Recognition of a Geobacteraceae acyltransferase by a helical minibinder

The target was a PEP-CTERM/exosortase system-associated acyltransferase from Geobacteraceae: MHTFTDIFHPTDYRMDGIYGLRYKVYCEERGFENPADFPDGIETDEYDKHAVHFATIRNNRIIGTARIILNTGNGFPLEKHATINGDILNSIHRDNIGEISRFAFSKDYRKRLSHKPAPDYQGFAASREAVHSTKAREFESETMIKLYRSIFKECRRKNLTHLIAIMADSLCRLLNRNGITFIPIGPPVNYHGKRTPCICNIERTMLNLKTTHPAIYTQFLS

The starting design was an 89-residue minibinder: MEKFEEILKKLIEKEKDEFLKERLKELLEEAKNKDGDSIDNLFTLITAIKELLYYYAFNGDDDDDEIYDLFEEALDILIDRLYKVIEEQ

Backbone model:
């Protein structure tokens, strides 16, 4: 059984799978979007054609997704929904900024609990060393490491220096806990609950990962 | 492990989605198993808790912050227990 992350171009015929997962999560499970606006059972918006899309695949099914919206010259969606400290974004060339959004993971493909033995203690021994050194968050889901790796490799390929996002505090805390540094760039807003506009300096994150999460860092280089 | 079980009970009480509630009930029963402190069972529990934590972090809203905090605490308890069990060997 293999889990991997692949990159879909917006014209890829497989995009309907991503849009279907977004509909299930955003319209049906969480209620962030009105299902009446999407009668075909696919959740899309105007930014999808200007984005790189990530598909996390398990057993030939899309179980997770995210997207990075690239600069179009018409502003990023985050700037329409939140007040942003203009000095922060104005100091960065817009072609080097991407906006990440539309994280969605399927609950229907979650593994049932298993009593099978753990496959490998070597990864754990490395984690023990990290715990003793206060760098203890290195023991991560293989699925999530592969998603992060694909996102950061694509950022390098596209010459992105920064990712921006409007996210729940819990996601921001999860990413920071995993060595992926997002910092606030404006006050919180009420947009499907409390959301905070944030920025990630990709180079700064890689430096942080090298010291705090060296196993994750190594995955990002390969 | 008693603290971890208390957290699962709180999460089960708070969860409105029947699929996720059943998943949490499965984890609670696994934690009560005689082999609950085995290395294999702790890895299984850690993996399952991480998947749920990611679900709420990626798919969630601000109403999920309390739930995220409970999962984060549960994960820390399991990781600490796992390292203690390995050091005792």
């Amino acid at each position: 059984m293999h889990t991997f992350t692949d990159i879909f171009h917006p014209t890829d015929y497989r995009m309907d799978g991503i849009y279907g997962l977004r509909y299930k999560v955003y319209c049906e499970e969480r209620g962030f979007e009105n299902p009446a606006d999407f009668p075909d059972g696919i959740e899309t918006d105007e930014y999808d054609k200007h984005a790189v899309h990530f598909a996390t695949i398990r057993n030939n099914r899309i179980i997770g997704t995210a997207r990075i919206i690239l600069n179009t010259g018409n502003g990023f969606p985050l700037e329409k929904h939140a007040t942003i400290n203009g000095d922060i974004l104005n100091s960065i060339h817009r072609d080097n900024i991407g906006e990440i959004s539309r994280f969605a993971f399927s609950k229907d493909y979650r593994k049932r609990l298993s009593h099978k033995p753990a496959p490998d203690y070597q990864g754990f021994a490395a984690s023990r060393e990290a715990v003793h050194s206060t760098k203890a968050r290195e023991f991560e889901s293989e699925t999530m490491i592969k998603l992060y790796r694909s996102i950061f490799k694509e950022c390098r390929r596209k010459n992105l220096t920064h990712l921006i996002a409007i996210m729940a505090d819990s996601l921001c805390r999860l990413l920071n806990r995993n060595g992926i540094t997002f910092i606030p760039i404006g006050p919180p807003v009420n947009y499907h609950g409390k959301r905070t506009p944030c920025i990630c300096n990709i180079e700064r994150t890689m430096l942080n990962l090298k010291t705090t999460h060296p196993a994750i860092y190594t995955q990002f280089l390969s | 492990m008693e603290k971890f079980e208390e957290i699962l009970k709180k999460l089960i009480e708070k969860e409105k989605d029947e699929f996720l509630k059943e998943r949490l009930k499965e984890l609670l029963e696994e934690a009560k198993n005689k082999d609950g402190d085995s290395i294999d069972n702790l890895f299984t529990l850690i993996t399952a808790i991480k998947e749920l934590l990611y679900y709420y972090a990626f798919n969630g809203d601000d109403d999920d912050d309390e739930i995220y905090d409970l999962f984060e605490e549960a994960l820390d308890i399991l990781i600490d227990r796992l390292y203690k069990v390995i050091e005792e060997q």

The site had a hydrophobic centre, formed by target residues Phe103, Phe105, Met144, Leu171 and Leu174, with Glu140 and Phe139 alongside. Its rim was largely basic and included Arg30, Lys107, Arg110, Arg137, Arg173 and Arg177. The binder laid helix 3 across the centre, while helices 2 and 4 and the loop after helix 3 met the rim.

Each step mutated the template, meaning the best design so far. All structures and outcomes came from computation, and none was measured in an experiment.

1. Arginine 23 to tyrosine, in helix 2, left predicted binding about the same. The arginine had only grazed the target's Lys111 and Leu113, whereas the tyrosine lay against Arg110 and Leu113. Extra packing at this edge apparently added little, and the starting design remained the template.

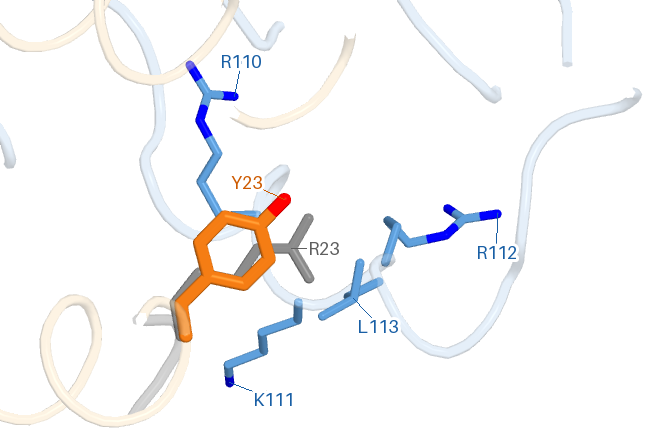
Arginine 23 to tyrosine, with the old side chain in gray, the new one in orange and target residues Arg110, Lys111, Arg112 and Leu113 in blue. Each close-up shows one of several predicted models, with close polar atoms joined by dashes; the text goes by what most predictions agree on, which may be fewer bonds.

2. Alanine 57 to arginine, in helix 3, ranked far worse and was discarded. The alanine had rested on the target's Leu171 and Leu174. The mutant could not be placed reliably on the target, so its contacts were unknown, but a long, charged side chain was probably costly to bury against leucines.

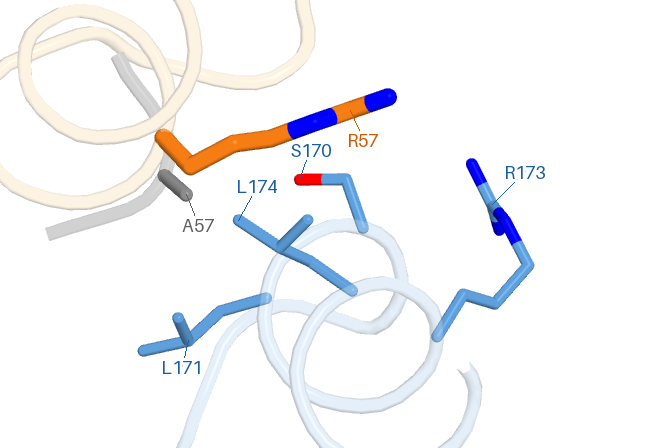
Alanine 57 to arginine, with target residues Ser170, Leu171, Arg173 and Leu174.

3. Glutamate 87 to arginine, near the end of helix 4, made no appreciable difference to the ranking, and the template was kept. A hydrogen bond to the target's His132 disappeared, and the arginine found no lasting partner. This suggested that the bond was dispensable, as polar contacts that compete with water often are.

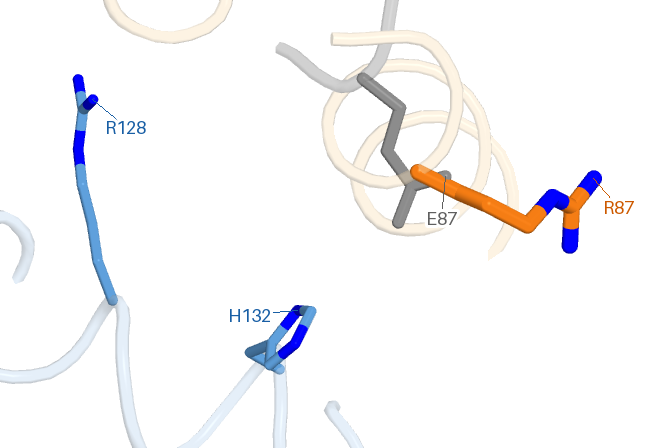
Glutamate 87 to arginine, with target residues Arg128 and His132.

4. Arginine 23 to serine, phenylalanine 43 to valine and aspartate 63 to asparagine were together predicted to improve binding. In helix 3, Val43 kept the phenylalanine's contact with target Phe139 but not that with Phe124. Ser23 only brushed the target, and loop position 63 made no stable contact in either form. Binder Phe58 also gained packing against target Leu174, so helix 3 may have settled better, although no single mutation could be credited. All three entered the template.

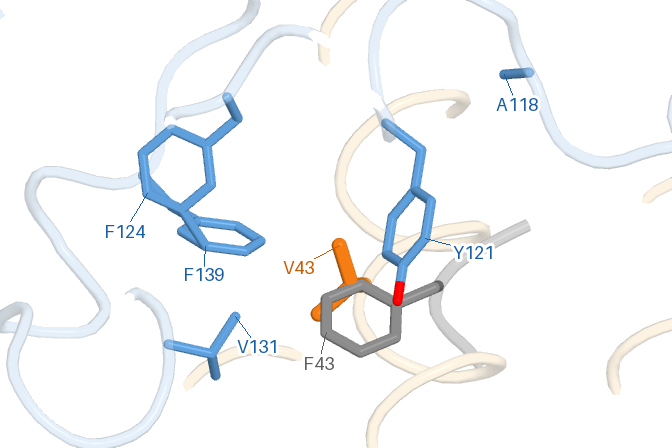
Phenylalanine 43 to valine, with target residues Tyr121, Phe124, Val131 and Phe139.

5. Tyrosine 56 to tryptophan, in helix 3, ranked level with the template and was not adopted. The tyrosine had no regular partner, while the larger ring reached target Ser170. Binder Asp65 gained a salt bridge to target Arg173, and binder Asp17 moved its bridge from target Lys107 to Arg30. These rearrangements brought no evident net benefit.

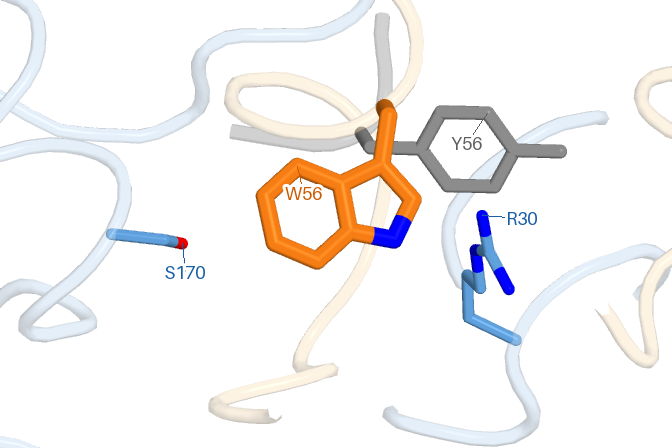
Tyrosine 56 to tryptophan, with target residues Arg30 and Ser170.

6. With threonine 47 to valine, tyrosine 55 to histidine and aspartate 62 to asparagine, predicted binding was weaker. In helix 3, Val47 gained packing against target Pro119, Tyr121 and Ser141. His55 lay against target Phe105 and Arg110, but lacked the tyrosine's hydrogen bond to Glu29 and its contact with Lys107. In the loop, Asn62 let go of target Lys194. The polar losses may have outweighed the new packing, and the set was dropped.

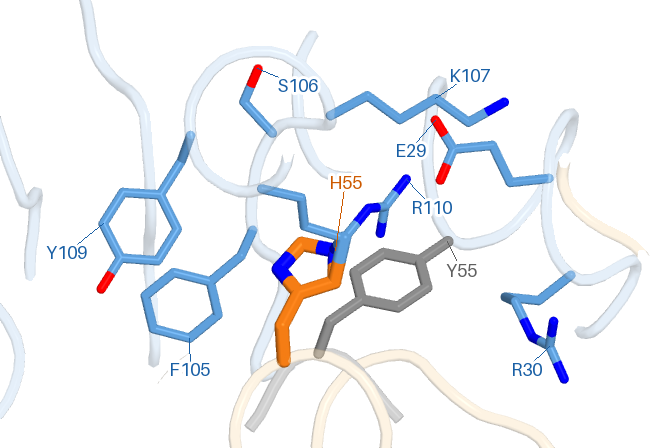
Tyrosine 55 to histidine, with target residues Glu29, Phe105, Lys107 and Arg110.

7. Threonine 47 to methionine, asparagine 59 to serine and aspartate 65 to serine left the ranking essentially unchanged. Met47 reached target Phe139, Glu140 and Ser141. At the end of helix 3, Ser59 touched target Arg30 but gave up the asparagine's packing against Val25 and Phe105 and its hydrogen bond to the Phe105 backbone. Loop position 65 lost only a marginal contact. Gains and losses possibly cancelled, and the template stood.

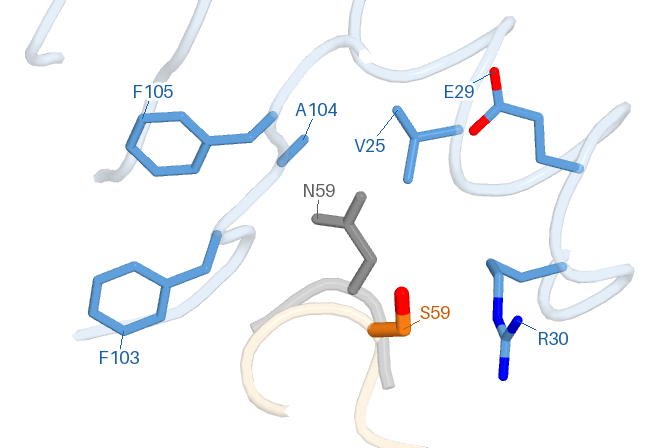
Asparagine 59 to serine, with target residues Val25, Arg30 and Phe105.

8. Leucine 20 to methionine, valine 43 to tyrosine and tyrosine 68 to tryptophan were predicted to impair binding greatly, and were discarded. In helix 2, Met20 lost the leucine's contact with target Lys107, while Tyr43 in helix 3 added one with target Pro119. In helix 4, Trp68 still covered target Ser170, Arg173 and Leu174, but lacked the tyrosine's hydrogen bond to the Leu174 backbone. Binder Asn59 and Gly60 also lost contacts, hinting that the added bulk had shifted the binder, though the mutations' effects could not be separated.

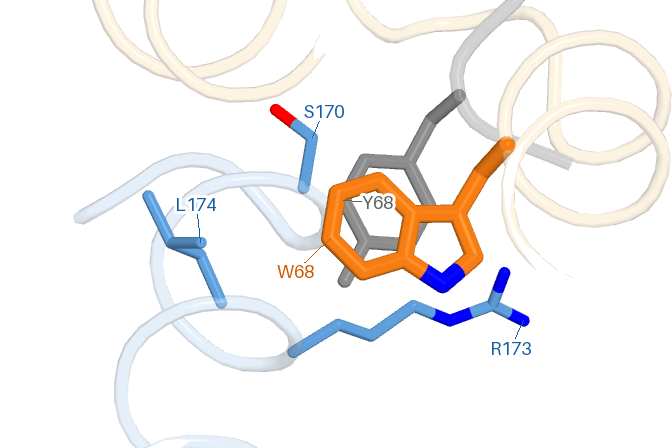
Tyrosine 68 to tryptophan, with target residues Ser170, Arg173 and Leu174.

9. Aspartate 61 to tryptophan, in the loop after helix 3, was predicted to bind about as tightly as the template and was set aside. The aspartate had skimmed target Phe32, and the indole lay against Arg30. Binder Gly60 lost its backbone hydrogen bond to target Arg195 and binder Tyr68 its packing against target Leu174, which may have offset the gain.

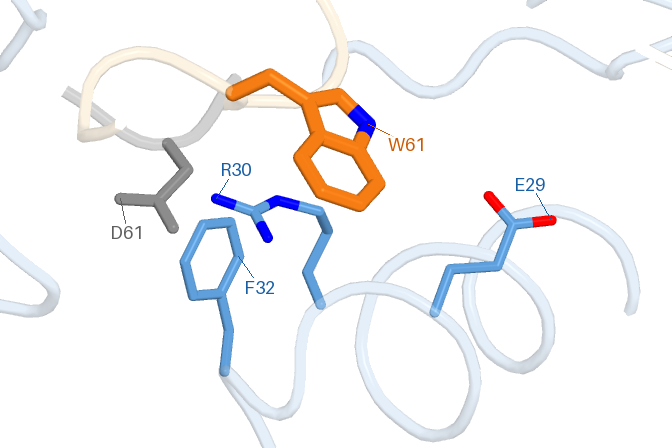
Aspartate 61 to tryptophan, with target residues Glu29, Arg30 and Phe32.

10. Aspartate 62 to glutamate, in the same loop, ranked about the same and was not retained. The longer acid preserved the packing and hydrogen bond with target Lys194 and also touched Gly193. With the same charge and main partner, the two acids seemed interchangeable.

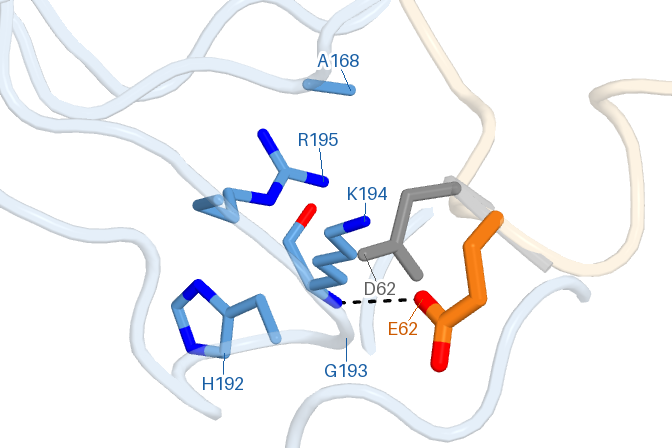
Aspartate 62 to glutamate, with target residues Gly193, Lys194 and Arg195.

11. Glutamate 26 to leucine, leucine 53 to valine and leucine 82 to isoleucine gave a design predicted to bind more weakly. In helix 2, Glu26 had formed a salt bridge with target Arg112 and a hydrogen bond to the Leu113 backbone. Leucine could make neither and merely lay against Ser114. In helix 4, Ile82 gained contact with target Val131. In helix 3, Val53 still touched target Leu174, but binder Ala57 and Phe58 no longer did. Either the polar losses or the looser centre could have been responsible, and the template was kept.

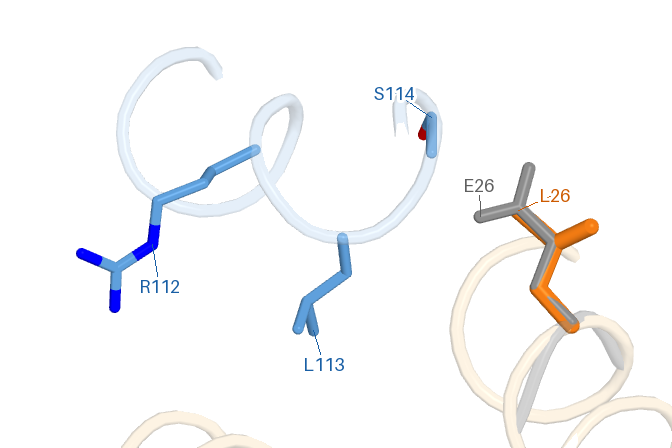
Glutamate 26 to leucine, with target residues Arg112, Leu113 and Ser114.

12. Asparagine 33 to glutamate, tyrosine 54 to histidine and aspartate 62 to glutamate had little joint effect on predicted binding. Position 33, in helix 2, stayed clear of the target. In helix 3, His54 preserved the tyrosine's hydrogen bond to target Glu140 and its packing against Met144 and Leu174, and added Tyr109. Glu62 behaved as in step 10. The interface was largely conserved, and the template did not change.

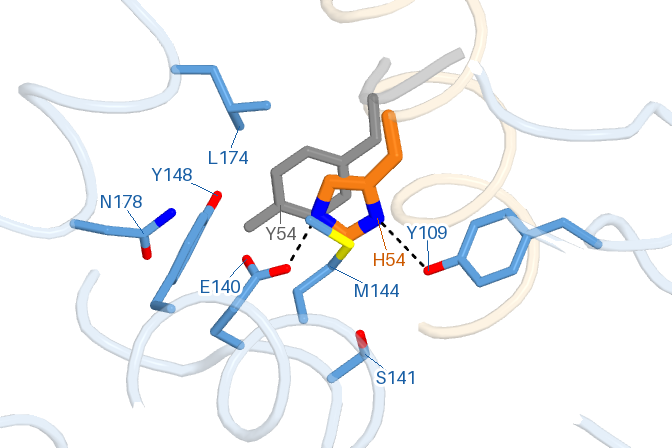
Tyrosine 54 to histidine, with target residues Tyr109, Glu140, Met144 and Leu174.

13. Alanine 48 to aspartate, leucine 52 to glutamate and leucine 82 to histidine ranked on a par with the template and were not carried forward. In helix 3, Asp48 formed salt bridges with target Arg112 and Lys116, as Glu52 did with target Arg110. His82 reached target Ala136 and Phe139. However, binder Glu26 lost its own bridge to Arg112, and binder Phe58 parted from target Leu174. The new ion pairs may only have repaid these losses and the cost of shedding water.

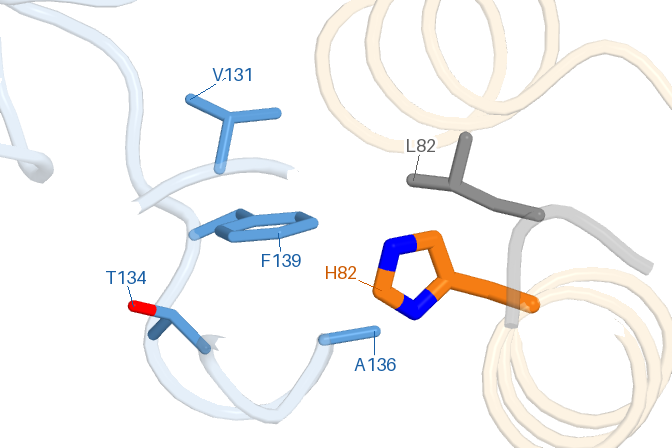
Leucine 82 to histidine, with target residues Val131, Thr134, Ala136 and Phe139.

14. Tyrosine 54 to histidine, on its own, ranked better and joined the template. The smaller ring kept the hydrogen bond to target Glu140 and the packing against Met144 and Leu174. Neighbouring binder Tyr55 gained contact with target Phe105 and Ser106, so the compact histidine may have let helix 3 sit closer. The contacts did not explain why the benefit was absent in step 12.

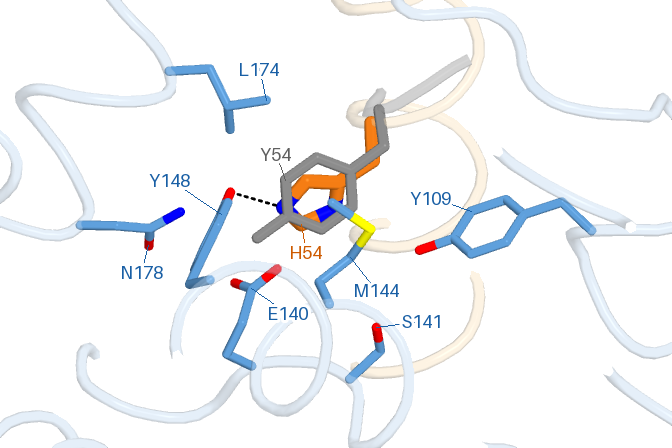
Tyrosine 54 to histidine, with target residues Glu140, Met144, Tyr148 and Leu174.

15. Aspartate 61 to isoleucine made predicted binding stronger and was carried forward. Where the aspartate had only grazed target Arg30 and Ser170, the isoleucine packed against Arg30. The flanking binder residues Gly60 and Asp62 gained backbone hydrogen bonds to Arg30 and Ser170, respectively. Tryptophan had also reached Arg30, without benefit, on an earlier template, so the advantage may have come from how the smaller, branched side chain positioned the loop.

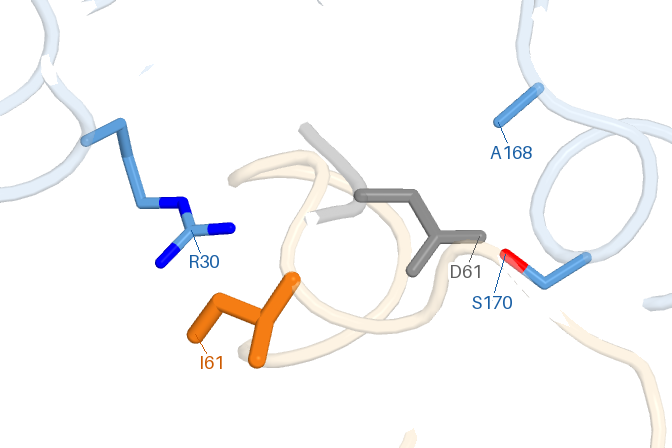
Aspartate 61 to isoleucine, with target residues Arg30, Ala168 and Ser170.

16. Leucine 27 to isoleucine, leucine 53 to methionine and alanine 57 to leucine gave a design predicted to bind more tightly, which became the template. Met53 and Leu57 both lay against target Leu174, although the alanine's contact with Leu171 was lost. In helix 2, Ile27 drew back from target Leu113, while binder Glu26 gained hydrogen bonds to the target backbone at Leu113 and Ser114. A better nonpolar fit around Leu174 or a reseated helix 2 could each have contributed. The tolerance of leucine at position 57 suggested that arginine's charge, more than growth alone, had been the difficulty in step 2.

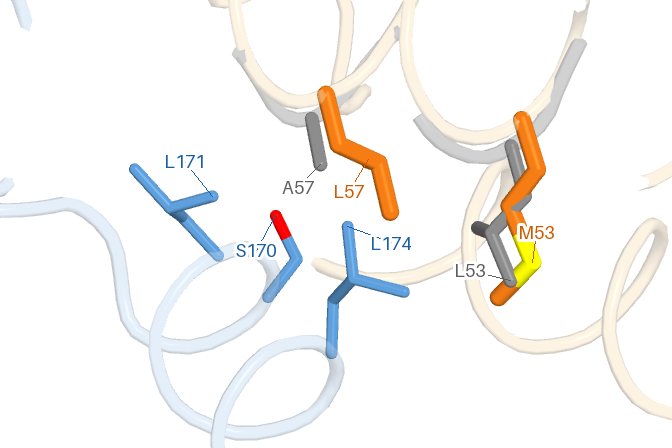
Alanine 57 to leucine and leucine 53 to methionine, with target residues Ser170, Leu171 and Leu174.

17. Aspartate 65 to asparagine, in the loop before helix 4, left predicted binding much as it was and was not adopted. The aspartate had formed a salt bridge with target Arg173 while lying near the like charge of Asp169. The neutral amide instead made hydrogen bonds to Arg173 and the Ser170 backbone. Removing both an attraction and a repulsion was apparently an even trade.

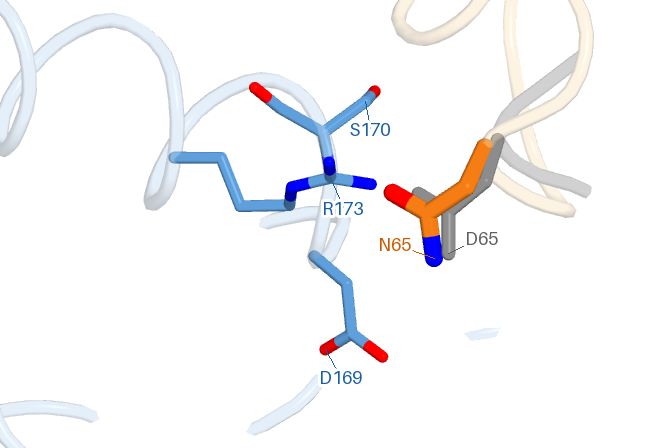
Aspartate 65 to asparagine, with target residues Asp169, Ser170 and Arg173.

18. Asparagine 59 to phenylalanine ranked far worse and was discarded. The ring lay against target Val25, Arg30 and Ala104, but the hydrogen bond to the Phe105 backbone was gone, and binder Tyr55 lost contact with target Ser106. Serine had forfeited the same bond without a net penalty in step 7, albeit alongside other mutations. Wedging a large nonpolar ring against polar backbone was therefore probably part of the cost.

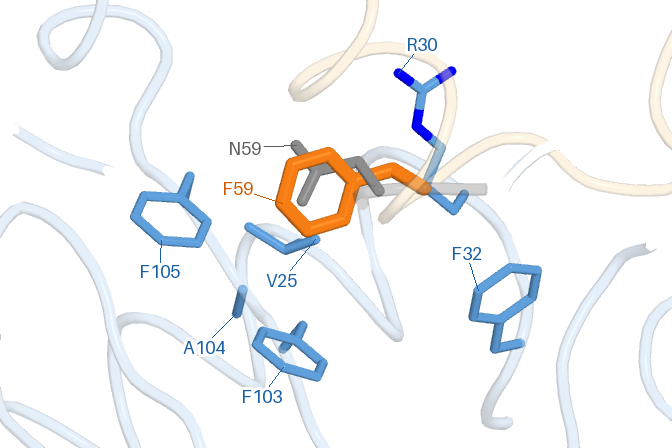
Asparagine 59 to phenylalanine, with target residues Val25, Arg30, Ala104 and Phe105.

The best design was the template from step 16, which ranked far better than the start and had a confidently predicted interface. It carried Ser23, Ile27, Val43, Met53, His54, Leu57, Ile61 and Asn63.

Its sequence was: MEKFEEILKKLIEKEKDEFLKESLKEILEEAKNKDGDSIDNLVTLITAIKELMHYYLFNGIDNDDEIYDLFEEALDILIDRLYKVIEEQ

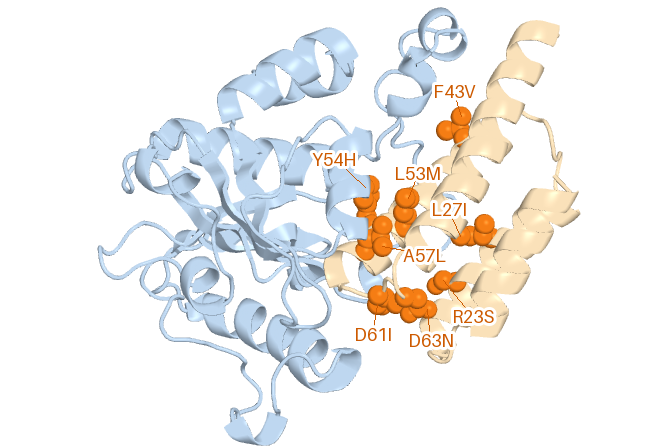
The final complex, with the target in pale blue, the binder in pale orange and the side chains that differ from the start as orange spheres.

The predictions favored a binder whose helix 3 covered the target's hydrophobic centre with nonpolar side chains at positions 53, 57 and 58, although Phe58 itself was never varied. Beside these, they favored compact hydrogen-bonding residues: histidine at 54 for target Glu140, and asparagine at 59 for the target's Phe105 backbone. Isoleucine at loop position 61 suited target Arg30. Only His54 and Ile61 were shown to help as single mutations, while the others, including the small valine at 43, arrived in groups.

Around this centre, binder Tyr55 and Tyr68 supplied broad packing, and acids at 17, 26, 69, 72, 76 and 80 met the target's basic rim. Combinations that replaced Glu26, Tyr55 or Tyr68 ranked worse, which argued tentatively for keeping them, while extra rim salt bridges and larger peripheral rings brought no predicted gain. The clearest things to avoid were a long, charged side chain at 57 and a bulky aromatic one at 59.